The target is a bacterial polymerase beta nucleotidyltransferase domain-containing protein.

Target sequence: MSEFLSTLPEEFQKDIYSAIEILKNAGCKEIFIFGSLVTGTYREDSDIDIAIKGCLPENYFALLGKLMTTLSRPVDLINLDREDPFSQYLEKEGDLYRVS

Starting minibinder: SKAEKYIRVLEVARGMRLTEKMLESLRIATDVILNNPPFTEDERRIIRERFQEAKVIAEAHIEEDRRNQ

Predicted complex (target, then binder):
């Protein structure tokens, strides 16, 4: 268990572990969280912001749909392998925290 | 909200050049979304409309790619 994840409210922990299970079962190699959960600026109703590497790109939408219907709160899923400007920003200056 | 986030996903997908496998993945995701969470009828209508728009565009791109192989 990550020591960082244990500092988050239980509801966030449940959603994050569910997301890790879903994404690892789909074959994603690296899973990160970012955004307010990492910077400590989250609120009770904050989204879960997730970034991934090593997932088949054709699975992206199906994975997002499963996350959105399984997790208790809204989720963002960013595929870092696309290397679009936002993904590049996240890797260079974002607060990515690897959870798997 | 989940509805607003998924609508933006569909808008982004509309602007992408999707493969057949990616379009099937989008269809699966849309079916899952429409059949599970508590969405209003207006939200469901918008999601269906946006998916249909993305599907038409994606199918045109897929057909173009098939002809150019």
């Amino acid at each position: 268990m990550s020591e960082f994840l244990s500092t988050l409210p239980e509801e966030f922990q449940k959603d994050i572990y569910s997301a890790i299970e879903i994404l690892k079962n789909a074959g994603c190699k690296e899973i990160f969280i970012f955004g307010s959960l990492v910077t400590g600026t989250y609120r009770e109703d904050s989204d879960i912001d997730i970034a991934i590497k090593g997932c088949l790109p054709e699975n992206y939408f199906a994975l997002l749909g499963k996350l959105m219907t399984t997790l208790s709160r809204p989720v963002d899923l960013i595929n870092l392998d696309r290397e679009d400007p936002f993904s590049q920003y996240l890797e260079k200056e974002g607060d990515l925290y690897r959870v798997s | 909200s989940k509805a607003e986030k998924y609508i933006r996903v569909l808008e982004v997908a509309r602007g992408m050049r999707l493969t057949e496998k990616m379009l099937e993945s989008l269809r699966i995701a849309t079916d899952v979304i429409l059949n599970n969470p508590p969405f209003t009828e207006d939200e469901r209508r918008i999601i269906r409309e946006r998916f249909q728009e993305a599907k038409v565009i994606a199918e045109a791109h897929i057909e173009e790619d098939r002809r150019n192989q």

Every structure and binding outcome here is a computational prediction, and none comes from an assay.

## Design 1: S25M

The binder's S25, in helix 2, hydrogen-bonds to the target's backbone at E58 and A62. What happens with methionine there?

Result: Predicted affinity decreases sharply, and the starting sequence remains the parent, the best design so far. No reliable binding pose emerges. Methionine lacks serine's hydroxyl and is probably too long to sit so near the target's backbone.

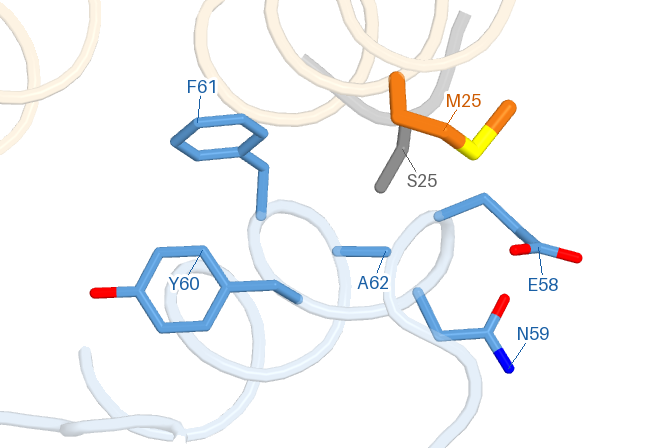
S25M beside target E58, N59, Y60, F61 and A62, with the old side chain gray, the new one orange and target residues blue. The close-ups each come from a single predicted structure, whose polar contacts are dashed; the text goes by what most predictions agree on, which may be fewer bonds.

## Design 2: A13L

In the binder's helix 1, A13 rests against target F61. How does the larger leucine compare?

Result: It underperforms badly in silico, so alanine stays. The binder cannot be placed with confidence, perhaps because there is too little room beside the ring for a branched side chain.

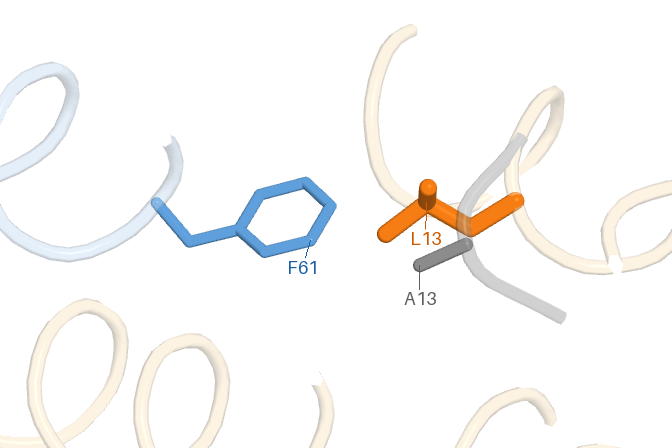
A13L next to target F61.

## Design 3: Y6Q

Also in helix 1, the binder's Y6 lies against target M68. What does a swap to glutamine do?

Result: This design is expected to be a much weaker binder and is dropped. Its pose is uncertain, but a flexible, polar amide is probably a poor substitute for an aromatic ring against methionine.

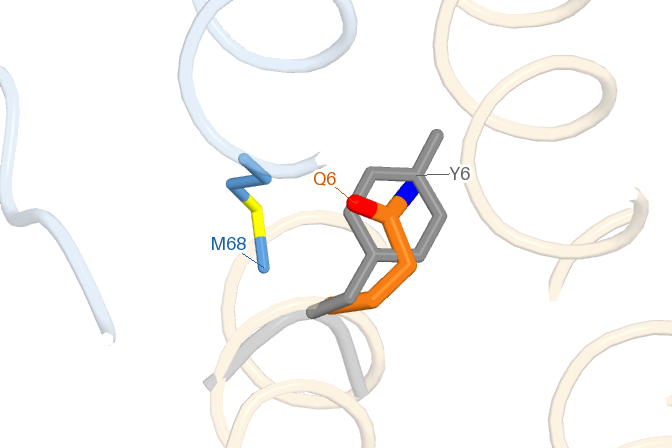
Y6Q, laid onto the parent's pose, with target M68.

## Design 4: V32L

The binder's V32, in helix 2, touches target T69. Does leucine's extra carbon matter?

Result: Predicted affinity increases greatly, making this the new parent. L32 now meets target K66, which suggests that the longer side chain reaches nonpolar surface on the target helix that valine misses.

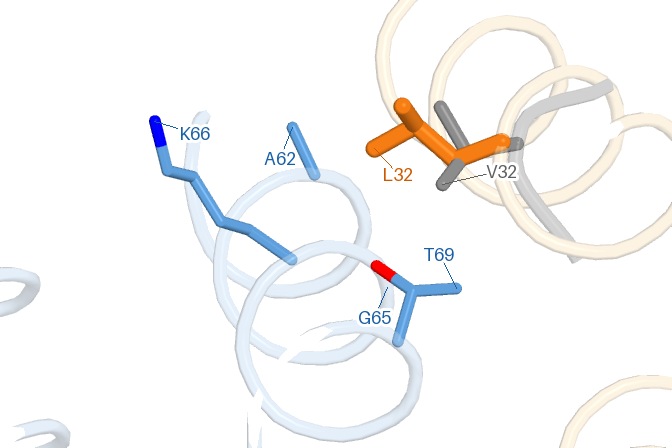
V32L with target A62, G65, K66 and T69.

## Design 5: P37L

P37 sits in the loop after the binder's helix 2 and makes no lasting contact with the target. What if it becomes leucine?

Result: The design outperforms the parent in silico and replaces it. L37 settles against target T69. Binder K2, L32 and I33 also gain contacts with target M68, T69 and G65, respectively, so the benefit may combine direct packing with a closer fit nearby.

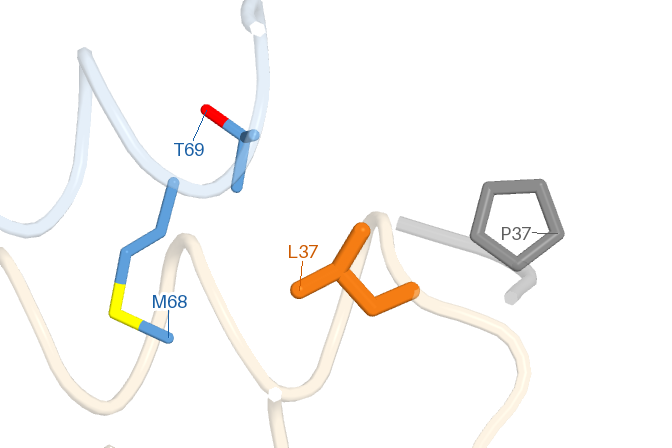
P37L near target M68 and T69.

## Design 6: Y6F

Binder Y6 contacts target M68. What changes when phenylalanine keeps the ring but removes its hydroxyl?

Result: Predicted affinity holds about steady, and the parent keeps tyrosine. F6 still lies against target M68. Taken with Y6Q, this points to the ring as the useful part.

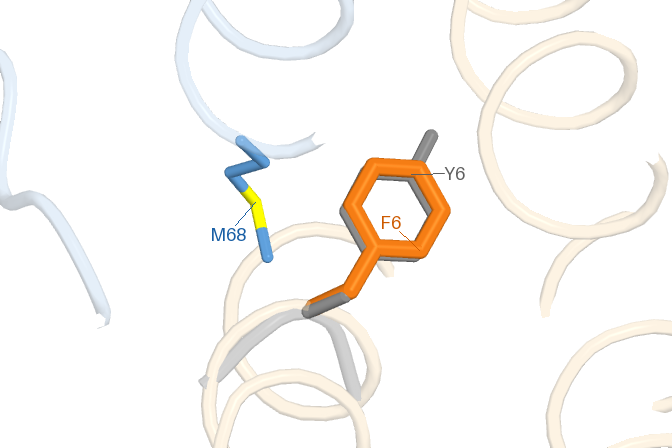
Y6F beside target M68.

## Design 7: L32M

The parent's L32 now touches target G65, K66 and T69. How does unbranched methionine fare here?

Result: The two perform about equally in silico, and leucine stays. M32 reaches the same target residues, so either medium-sized hydrophobic side chain seems to fit.

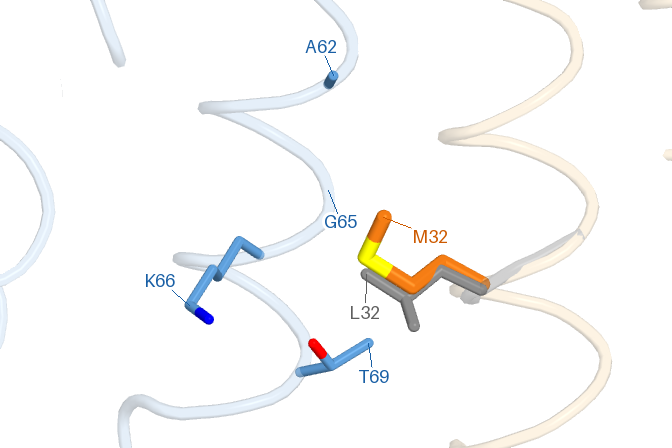
L32M with target A62, G65, K66 and T69.

## Design 8: S25M in the current parent

Binder S25 now hydrogen-bonds to the target's backbone at E58, F61 and A62. What does S25M do with V32L and P37L in place?

Result: Predicted affinity decreases, so serine is retained. This time there is a pose to inspect, and M25 only grazes those residues. Losing the hydrogen bonds is the likely cost.

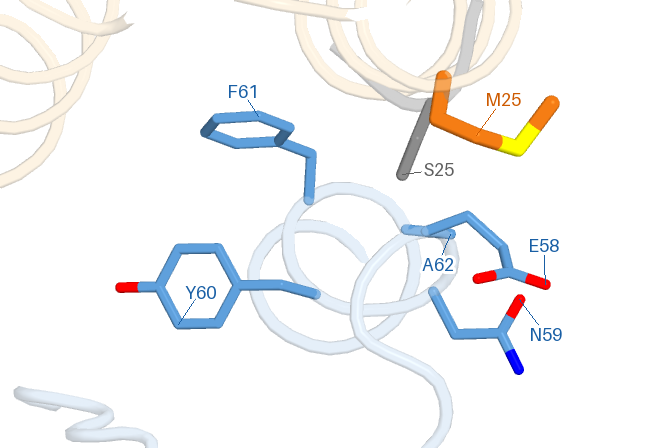
S25M alongside target E58, N59, Y60, F61 and A62.

## Design 9: D42E

D42, in the binder's helix 3, has no consistent partner on the target. Does lengthening it to glutamate make a difference?

Result: Predicted affinity is essentially unchanged, and the parent stands. E42 keeps the negative charge and likewise stays out of the interface.

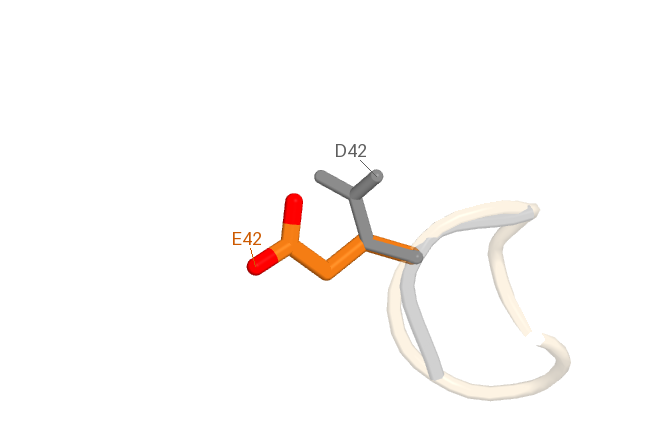
D42E, with no target residue near enough to draw.

## Design 10: K5N

The binder's K5, in helix 1, forms salt bridges with target D47 and D76 and leans on target D47, P74 and V75. What follows from a swap to asparagine?

Result: The design is expected to be a weaker binder and is set aside. N5 touches target M68 and P74, but the salt bridges vanish, and binder K2 loses its packing against target M68. A short, neutral side chain probably cannot serve this acidic patch.

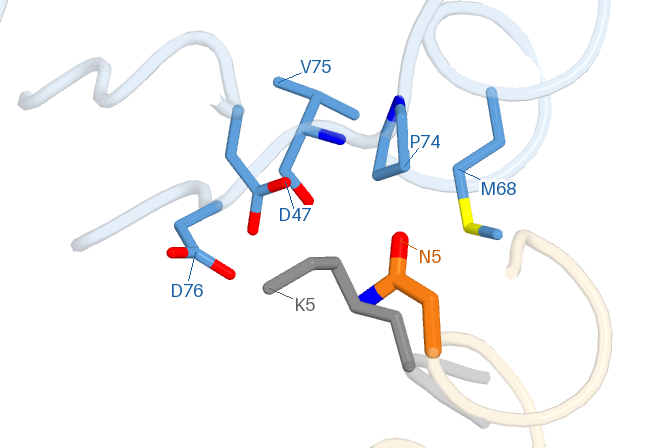
K5N among target D47, M68, P74, V75 and D76.

## Design 11: L32F

Binder L32 lies across target G65, K66 and T69. How does an aromatic ring compare?

Result: Phenylalanine underperforms in silico, so leucine remains. F32 keeps target K66 and T69 but loses G65. Binder I33 trades target M68 for T69, and binder S25 loses its hydrogen bond to target F61. The rigid ring may nudge helix 2 out of position.

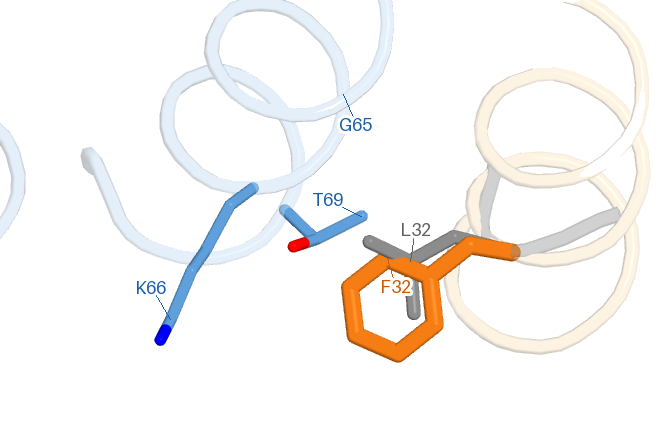
L32F with target G65, K66 and T69.

## Design 12: A29H

A29, in the binder's helix 2, sits against target F61. What does histidine do in its place?

Result: Predicted affinity decreases steeply, and the swap is discarded. There is no dependable pose, but a bulky, polar ring plausibly crowds a spot suited to a methyl group.

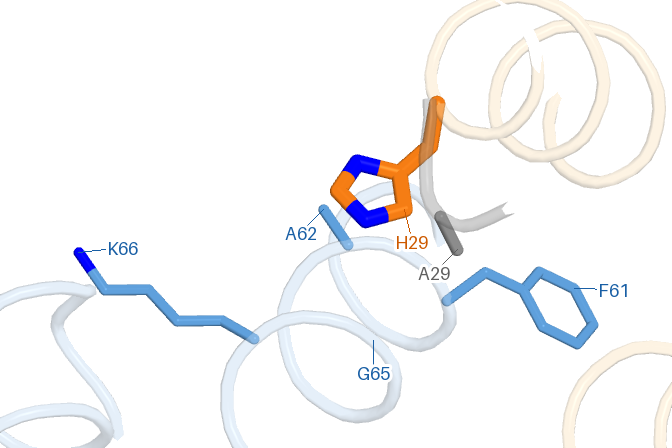
A29H near target F61, A62, G65 and K66.

## Design 13: K21G

Binder K21, in helix 2, rests on target E58. What if glycine removes its side chain?

Result: The design is expected to bind about as well as the parent, which is kept. G21 hardly reaches target E58, while binder M22 picks up target F61. Either the lysine contributes little or the new contact offsets its loss.

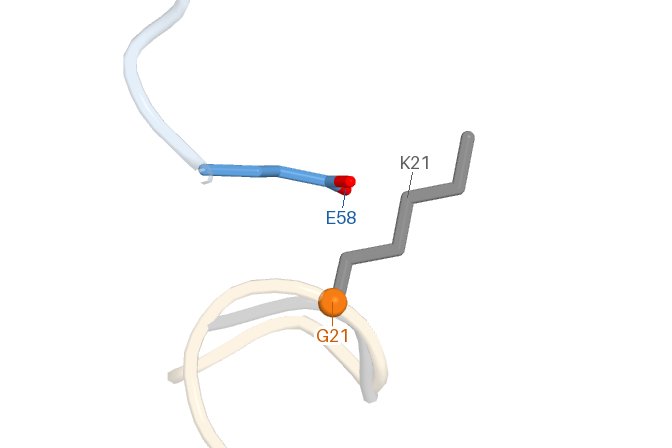
K21G beside target E58.

## Design 14: T19S

T19, in the loop between the binder's first two helices, has no regular contact with the target. Does trimming it to serine matter?

Result: In silico it is roughly a tie, and threonine stays. S19 does not engage the target either, so the methyl group appears dispensable.

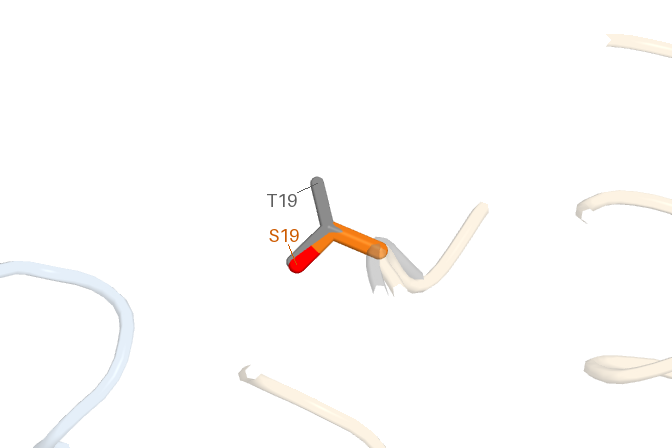
T19S, with no target residue close enough to show.

## Design 15: E49Q

Binder E49, in helix 3, lacks a stable target contact. What is the effect of neutral glutamine?

Result: Predicted affinity stays about level, and the parent is unchanged. Q49 also remains outside the interface, suggesting that this charge matters little.

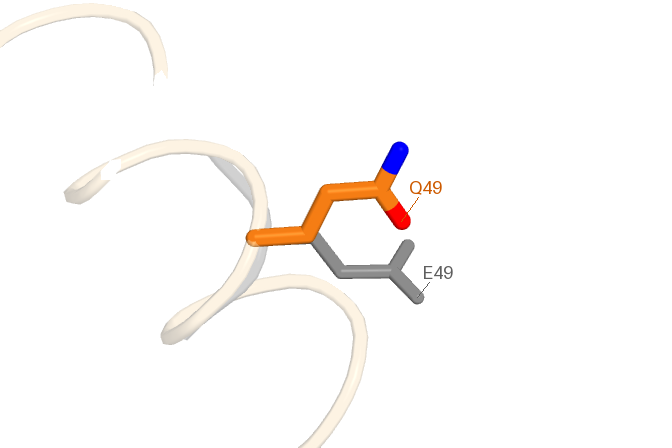
E49Q, with no target residue within drawing distance.

## Design 16: F39L

F39 lies in the loop before the binder's helix 3, without a persistent target contact. What happens with leucine?

Result: This design is expected to be a stronger binder and becomes the parent. L39 does not engage the target either. Binder I28 gains target A62, while binder L32 and I33 lose target T69 and G65, respectively. These mixed changes do not clearly explain the gain.

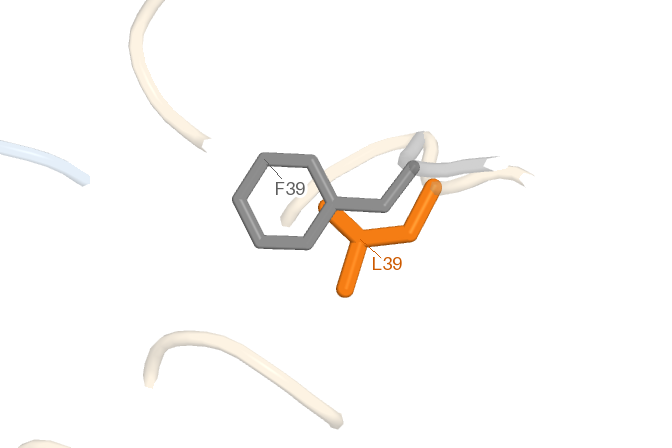
F39L, with no target residue near enough to appear.

## Design 17: A13M

Binder A13 touches target F61. How does a long, flexible methionine fare there?

Result: Predicted affinity decreases, and alanine is kept. M13 still meets target F61, and binder M22 and S25 gain packing against it, but binder M16 loses contact. As with leucine, extra bulk probably disturbs the fit around the ring.

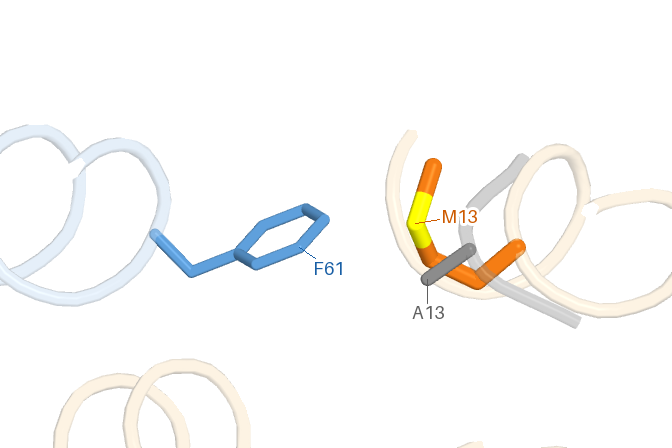
A13M next to target F61.

## Design 18: T30V

T30, in the binder's helix 2, makes no sustained contact with the target. What does similarly shaped valine change?

Result: It underperforms by a wide margin in silico and is not kept. V30 also stays off the target. Binder Y6 gains target L64, but binder L32 and I33 lose target G65 and M68, respectively. The threonine hydroxyl may help position the helices, though the contacts leave the size of the drop unexplained.

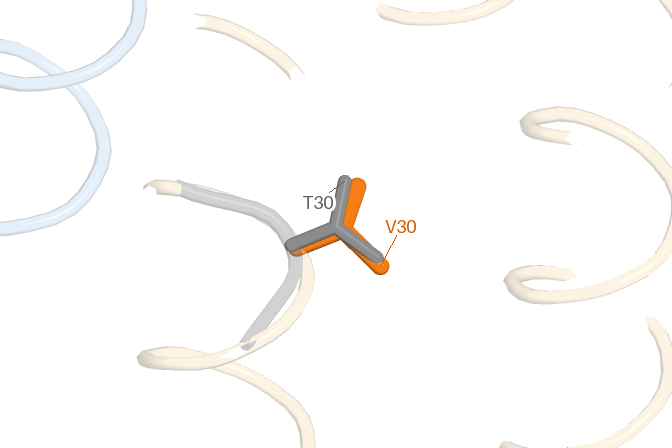
T30V, with no target residue close enough to draw.

## What this target wants

The best design overall is design 16, which carries V32L, P37L and F39L. It has a confidently predicted interface and is expected to be a much stronger binder than the start.

Final sequence: SKAEKYIRVLEVARGMRLTEKMLESLRIATDLILNNLPLTEDERRIIRERFQEAKVIAEAHIEEDRRNQ

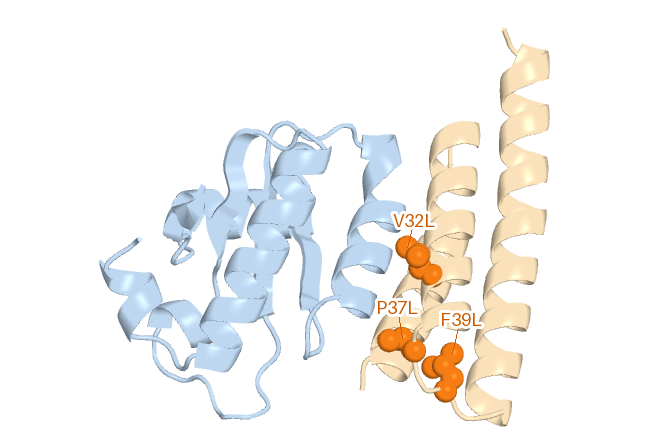
The whole final complex, with the target pale blue, the binder pale orange and side chains that differ from the start as orange spheres.

The predictions favor a close hydrophobic fit around target F61, supplied by binder V9, A13, M16, L18, L26 and A29. Binder positions 13 and 29 do best as alanine, and every larger residue tried there lowers predicted affinity. Nearby, binder position 25 favors a small hydrogen-bonding side chain, serine, against the target's backbone.

In the binder's helix 1, the predictions favor an aromatic ring at position 6 against target M68 and a long, positive side chain at position 5 for target D47 and D76. Binder K2 hydrogen-bonds to the target's backbone at M68 and L71, though no swap tests it.

Along the target helix from G65 to T69, medium-sized hydrophobic residues are preferred: leucine or methionine at binder position 32, rather than valine or phenylalanine, and leucine at 37. Outside the interface, the predictions favor binder T30 and L39, and tolerate the conservative swaps at 19, 42 and 49. Above all, they argue against crowding target F61, giving up the backbone hydrogen bonds or salt bridges, and assuming that a residue is free to change just because it does not touch the target.